Our target is flavodoxin, a small electron-transfer protein. The site we are looking at consists mostly of loops, which offer a binder aromatic rings to lean on and backbone groups for hydrogen bonds.

Here is the target: MSKVAVVFWSASGNTAAMATAIGDAAASNGAEVEYLAPADFSSAKVGDYDAIAFGCPAMGAEVLEEVEFEPMFTEVEGSLKGKKIGLFGSYGWGDGQWMRDWQERAIASGANLVMDGVMANYTPDETALGECASLGAALAQ

And here is our starting design, a helical minibinder of 68 residues: SAEELVELLMEEYRKMRDLREMQAMLPYVKYLYDQAEDPEEKETYKAAHREMDTLFQLQGLANRKAAQ

Folding the sequences together gives this model.
Amino acid sequence: MSKVAVVFWSASGNTAAMATAIGDAAASNGAEVEYLAPADFSSAKVGDYDAIAFGCPAMGAEVLEEVEFEPMFTEVEGSLKGKKIGLFGSYGWGDGQWMRDWQERAIASGANLVMDGVMANYTPDETALGECASLGAALAQ
Amino acid sequence: SAEELVELLMEEYRKMRDLREMQAMLPYVKYLYDQAEDPEEKETYKAAHREMDTLFQLQGLANRKAAQ
Repeated sequence: MSKVAVVFWSASGNTAAMATAIGDAAASNGAEVEYLAPADFSSAKVGDYDAIAFGCPAMGAEVLEEVEFEPMFTEVEGSLKGKKIGLFGSYGWGDGQWMRDWQERAIASGANLVMDGVMANYTPDETALGECASLGAALAQ
Repeated sequence: SAEELVELLMEEYRKMRDLREMQAMLPYVKYLYDQAEDPEEKETYKAAHREMDTLFQLQGLANRKAAQ
């Protein structure tokens, strides 16, 4: 049984809805799923999971959330070599630049990014939630 | 003017607490930005959207804390 962590930050609930869709799909594909806040995840925990989904919305300057999420990701990214991961989040104004930059970081860390980061513009619609389910299924493999 | 419209929208937005109402305003202001041809008007709408998004996220955090 694979073990999947869904590590995410959300204020408005958009990214949290994506996290739920990912976790539900991973569980439907036989994974044990744990949801963690950024404060509860660290490089020491990376090896506890077969796959990790990281979720963070685009913040106003096309960056990851700076108080909780960015410090966590900076600390763990040096431990992601070969680790199966996925990225997800919602955005508003932009065109996905935060996700492109984030994917570059993840690839540079040596992580195994299973698919392009899943994005939702404002409230996640059925298409975005379907992509979340695809990500969850991929992470459970 | 774009400045006058934004002032009215921001005055109402700062009073909002319903996340669905607040989120609905964001694509509307993006639409105003997309329709504007004057660079100064476009910047006015862009700045308003950024401030609205900040307020929206802060309201979401407040709701999350209240639900603990």

Every structure and binding outcome here is a computed prediction, and none is measured in an assay.

At the start, the binder's second helix lays L26 and P27 against target Y122, and K30 and Y33 against target W93, while Q23 hydrogen-bonds to target N14 and T123. From the third helix, K46 and H49 also meet W93, and F56, L61 and R64 reach the target's stretch from W9 to S12.

We begin with P27I and R50H, a candidate predicted to be a stronger binder than the starting design. Isoleucine rests against target Y122 as proline did, and may suit the helix better. H50 grazes target G60, where arginine had no steady partner. Elsewhere, binder Q57 gains target A11, while L26 eases away from Y122. We cannot divide the credit, and both replacements carry forward.

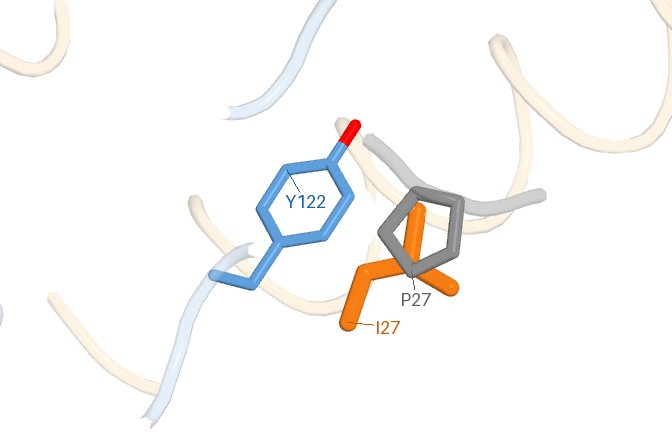
P27I beside target Y122, with the old side chain gray, the new one orange and the target blue. Each close-up shows one of several predicted models, with close polar atoms joined by dashes; the text goes by what most predictions agree on, which may be fewer bonds.

The model suggests that K30Y, Y33M and H49M leave affinity far lower than before. All three original residues touch target W93, and H49 also hydrogen-bonds to target Y122. The candidate has no reliable placement, perhaps because so much around that tryptophan changes at once.

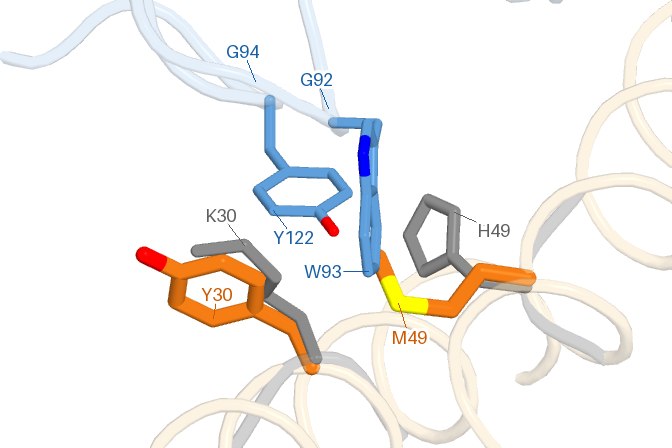
K30Y and H49M, overlaid on the earlier pose, near target W93 and Y122.

Consider Y33M, Q57E and A67Q. Relative to the best design so far, predicted affinity is sharply lowered. Y33 lay against target W93 and Q57 against target A11, while A67 had no lasting contact. Losing a ring or bringing negative charge to an acidic target might hurt, but we have no dependable structure to check.

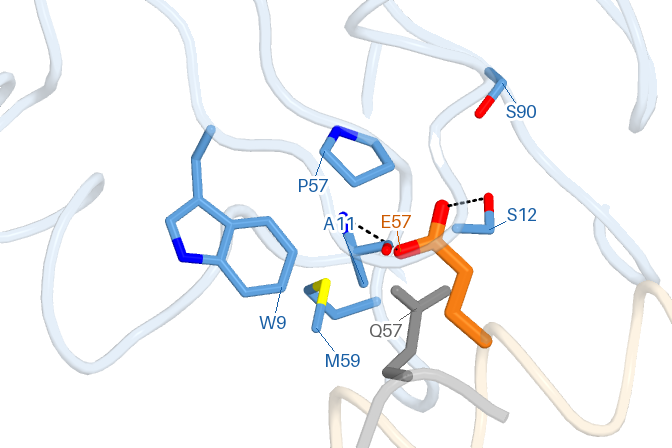
Q57E near target W9, A11, S12 and M59.

On this prediction, L19Y with K46F would make binding much weaker. L19 sat against target S12, and K46 against target W93. Both become bulky rings, which may not fit, though the model cannot settle where this binder sits.

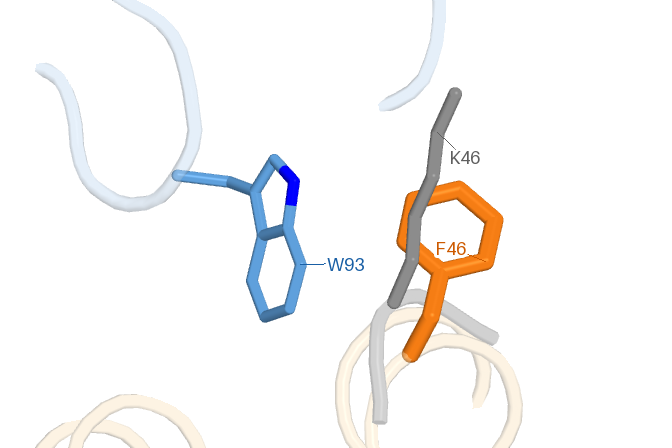
K46F beside target W93.

Given Q23M and F56S, the candidate is expected to fall short of the best design so far. Methionine keeps glutamine's contact with target Y122 but loses its hydrogen bonds to target N14 and T123. The small serine no longer reaches target S12 as phenylalanine did. Either loss could account for the decline.

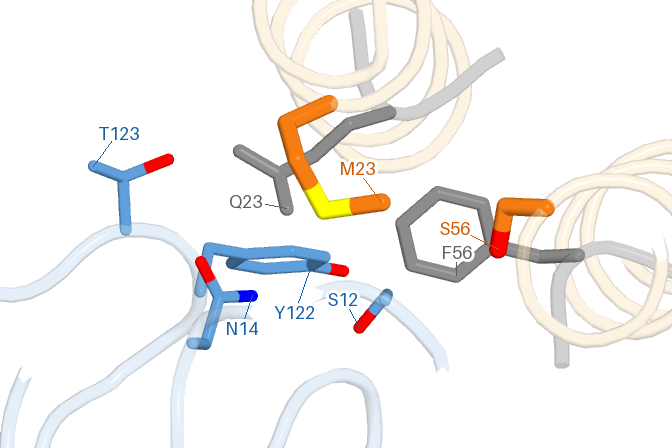
Q23M and F56S with target S12, N14, Y122 and T123.

The candidate with Q23A, I27A and H49Y is predicted to be a far weaker binder, and its position is uncertain. The alanines remove Q23's hydrogen-bonding amide and trim two side chains that met target Y122, while tyrosine enlarges a neighbor of target W93. We cannot separate those effects.

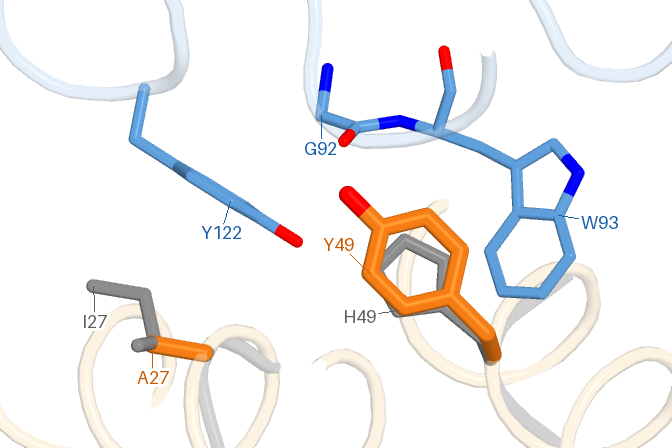
H49Y and I27A, overlaid on the earlier pose, near target W93 and Y122.

With I27Q and Y33R, the model puts affinity far lower than before and finds no convincing arrangement. Isoleucine covered target Y122, and tyrosine covered target W93. Plausibly, a flexible amide and a charged arginine make a poorer pair of partners for those rings.

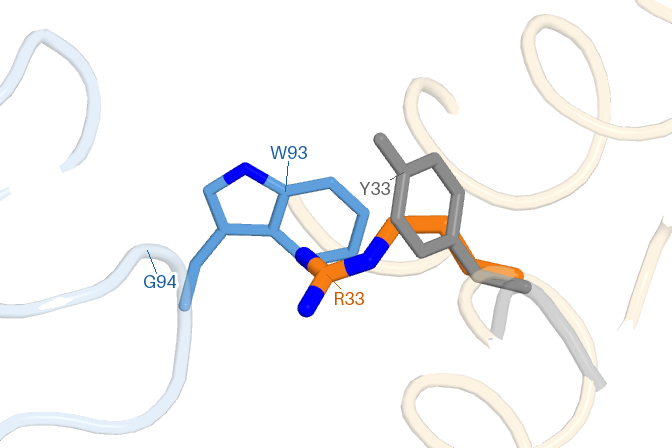
Y33R, overlaid on the earlier pose, near target W93 and G94.

Now take Q23S, K30L and F56N. Computed affinity drops steeply, and no clear complex emerges. Each side chain gets shorter, so the binder may lose its reach in several places: from position 23 to target N14 and T123, from 30 to W93, and from 56 to S12.

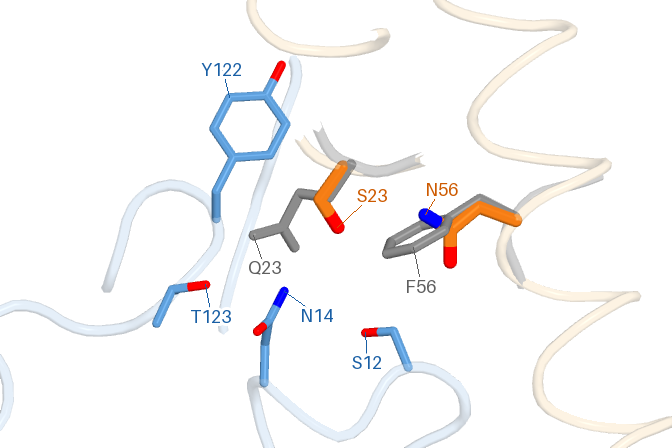
Q23S and F56N, overlaid on the earlier pose, near target S12, N14 and T123.

Q23H with D53W would, as modelled, make binding much weaker. Histidine may not reproduce glutamine's hydrogen bonds to target N14 and T123, and tryptophan adds considerable bulk where D53 had no steady contact. Without a trustworthy structure, both explanations remain guesses.

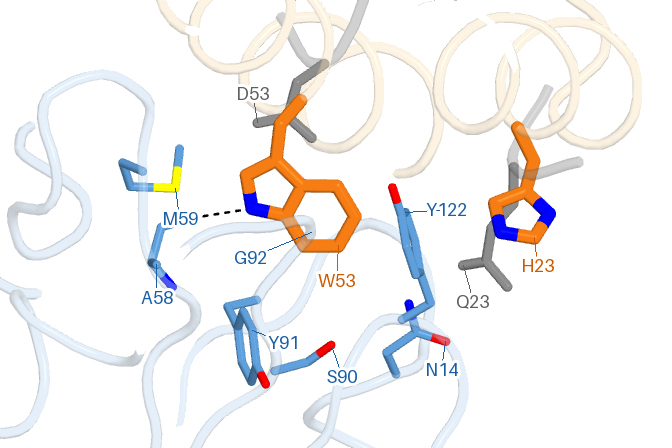
D53W and Q23H near target N14, M59, Y91 and Y122.

Given Q23Y and L61Y, binding is expected to fall far short of the best design so far. Rings replace both the amide that bonded to target N14 and T123 and the leucine that nestled against target W9 and A11. Crowding is possible, but the placement is too uncertain to tell.

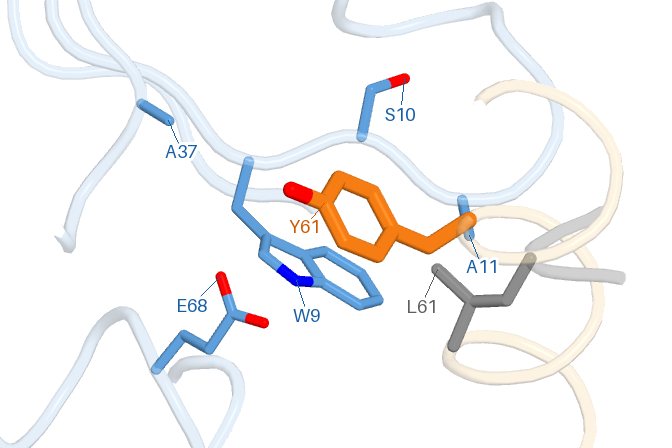
L61Y near target W9, S10 and A11.

The Y33H and R64Q candidate is predicted to be a stronger binder than the best design so far. Histidine keeps an aromatic ring against target W93. Arginine hydrogen-bonded to the backbone of target S10, and glutamine bonds to the backbones of both S10 and A11, so its amide may match this loop better. Either replacement could be responsible, and we keep both.

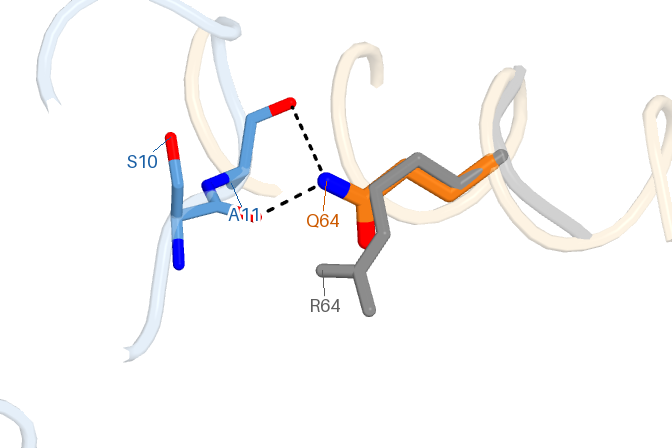
R64Q beside target S10 and A11.

The model suggests that H49Y, Q57E and L61E leave affinity far lower than before. Y49 retains histidine's contacts and adds a hydrogen bond to the backbone of target W93. E57 trades contact with target A11 for a bond to the S12 backbone, and E61 keeps A11 but loses target W9. So new hydrogen bonds are no guarantee. The lost packing, or two added negative charges facing an acidic protein, may outweigh them.

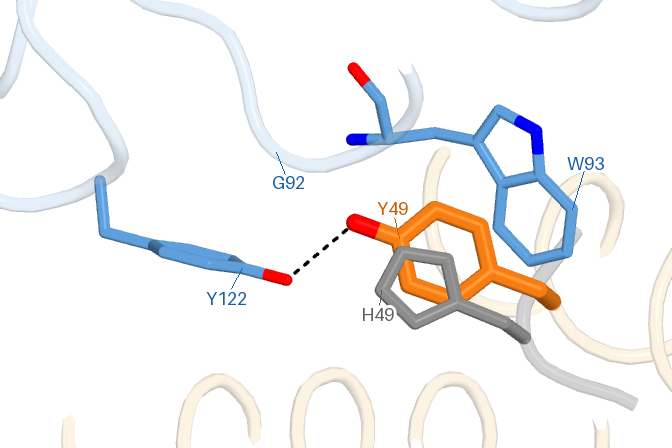
H49Y with target G92, W93 and Y122.

Consider Q23A, Q57E and L61E. Predicted affinity is greatly lowered, with no credible binding geometry. The same two glutamates replace residues that met target A11, and the amide serving target N14 and T123 is gone too. That fits our suspicion about charge without isolating it.

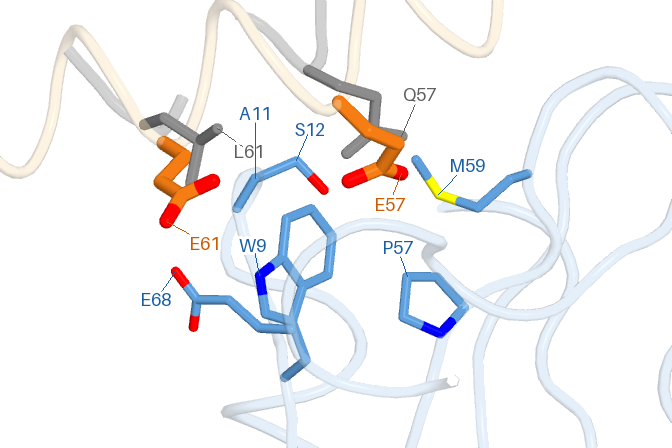
Q57E and L61E near target W9, A11 and E68.

On this prediction, Q57H with Q64L would make binding about the same. Histidine extends position 57's contact from target A11 to W9 and M59, while leucine gives up the backbone bonds to target S10 and A11 and only brushes them. A gain and a loss may cancel, and neither replacement is kept.

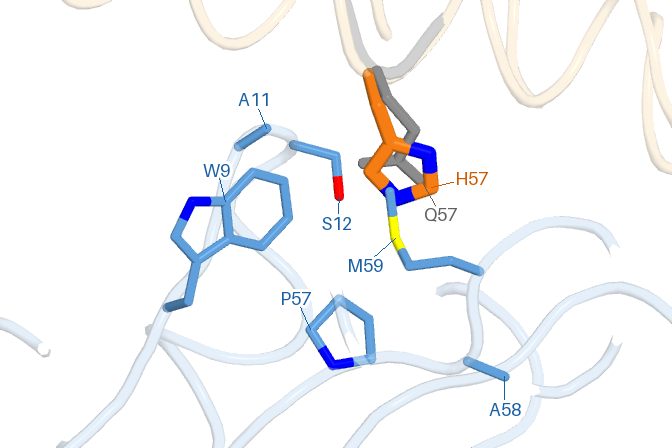
Q57H with target W9, A11 and M59.

Given H50T and G60M, the candidate is expected to bind far less well than the best design so far. Binder H50 only skimmed target G60, and the binder's own G60 only skimmed target A11, so lost contacts explain little. The complex is unresolved, but methionine may need room that glycine did not.

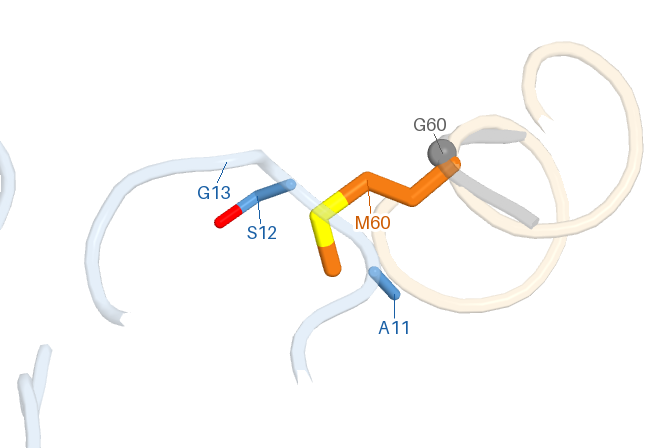
Binder G60M, overlaid on the earlier pose, near target A11, S12 and G13.

The L26Y and I27P candidate is modelled as a much weaker binder, with no secure placement. Beside target Y122, a lightly touching leucine grows into a ring, and isoleucine reverts to proline. Proline can disturb a helix, but the starting design accommodated it, so we cannot blame it alone.

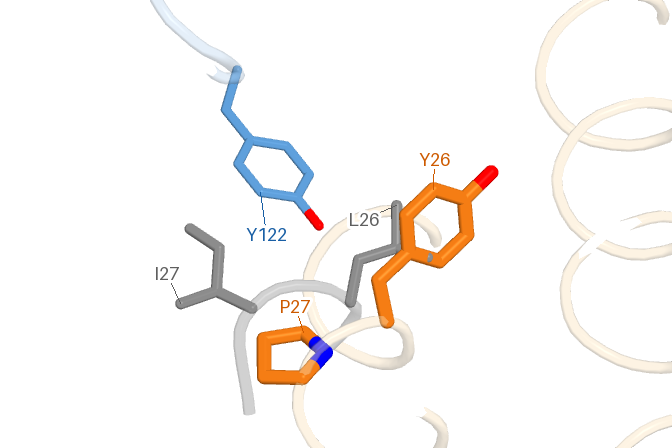
L26Y and I27P beside target Y122.

For H33M, H49S and Q64F, the model suggests affinity far lower than before and offers no firm structure. Two rings leave target W93, and phenylalanine's side chain cannot make glutamine's hydrogen bonds to target S10 and A11. Both patches probably suffer.

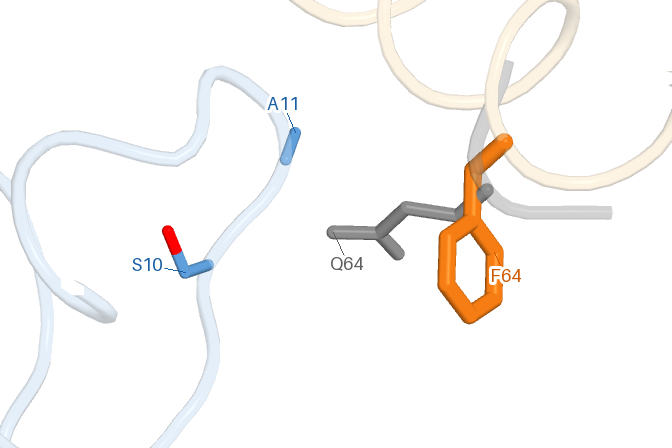
Q64F, overlaid on the earlier pose, near target S10 and A11.

Now take Q57L and G60M. Computed affinity is sharply lowered, and the binder's position is again doubtful. Both original residues lay by target A11, glutamine closely and glycine lightly. This second setback involving G60M hints that the third helix needs clearance there, though methionine has company both times.

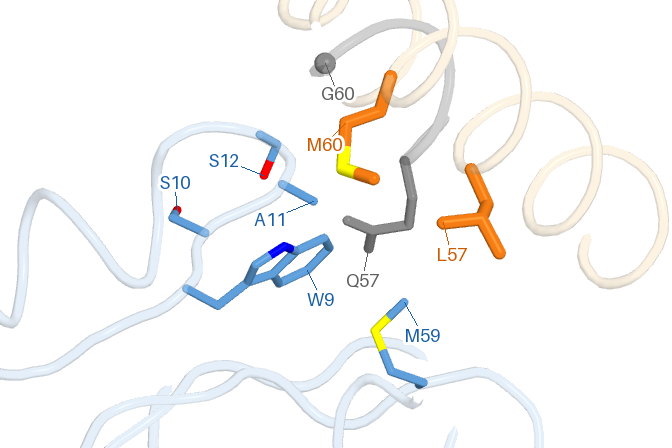
Binder Q57L and G60M near target W9, A11 and M59.

On this prediction, T44V, H49Y and Q57R would make binding stronger. Y49 again keeps its contacts with target W93 and Y122 and adds the bond to W93's backbone. R57 holds on to target A11, reaches M59 and hydrogen-bonds to the backbone of A58, and its positive charge may suit this acidic target. Position 44 has no steady contact before or after, and binder Q64 loses its bond to A11. All three replacements stay, and the result suggests that tyrosine's earlier companions were the trouble.

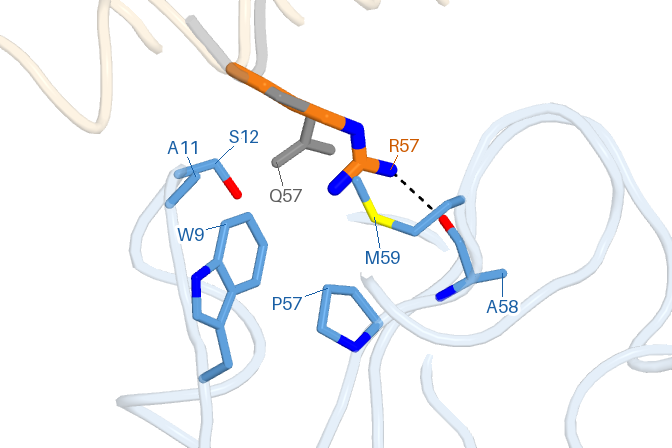
Q57R with target A11, A58 and M59.

That candidate is our overall best, predicted to bind far more strongly than the start. It carries P27I, Y33H, T44V, H49Y, R50H, Q57R and R64Q.

Here is its sequence: SAEELVELLMEEYRKMRDLREMQAMLIYVKYLHDQAEDPEEKEVYKAAYHEMDTLFRLQGLANQKAAQ

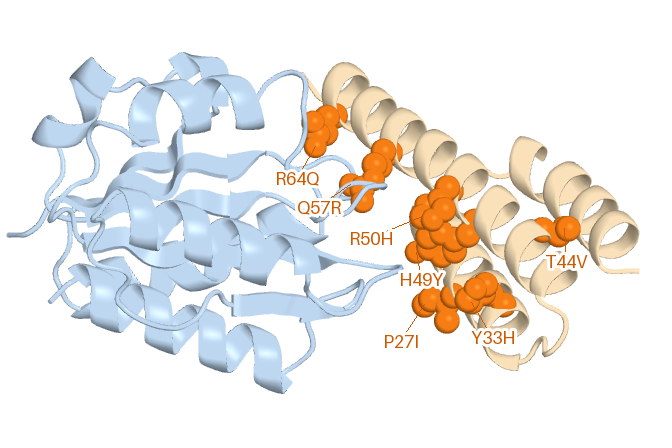
The final complex, with the target pale blue, the binder pale orange and side chains that differ from the start as orange spheres.

So what does flavodoxin want? Because the replacements came in groups, our reading of each position is an inference. The predictions favor surrounding target W93 with rings at binder positions 33, 49 and 50 and long lysines at 30 and 46, with Y49 supplying hydrogen bonds as well. By target Y122 they favor isoleucine at 27 and glutamine at 23, whose amide bonds to target N14 and T123. Binder R20 also bonds to T123.

Along the target's W9 to S12 stretch, they favor hydrophobic L19, F56 and L61 on the binder, with a long, positive arginine at 57 reaching toward target A58 and M59. They disfavor combinations that replace Q23, strip the rings from around target W93, put glutamate at binder positions 57 and 61, or fill the space left by the binder's G60.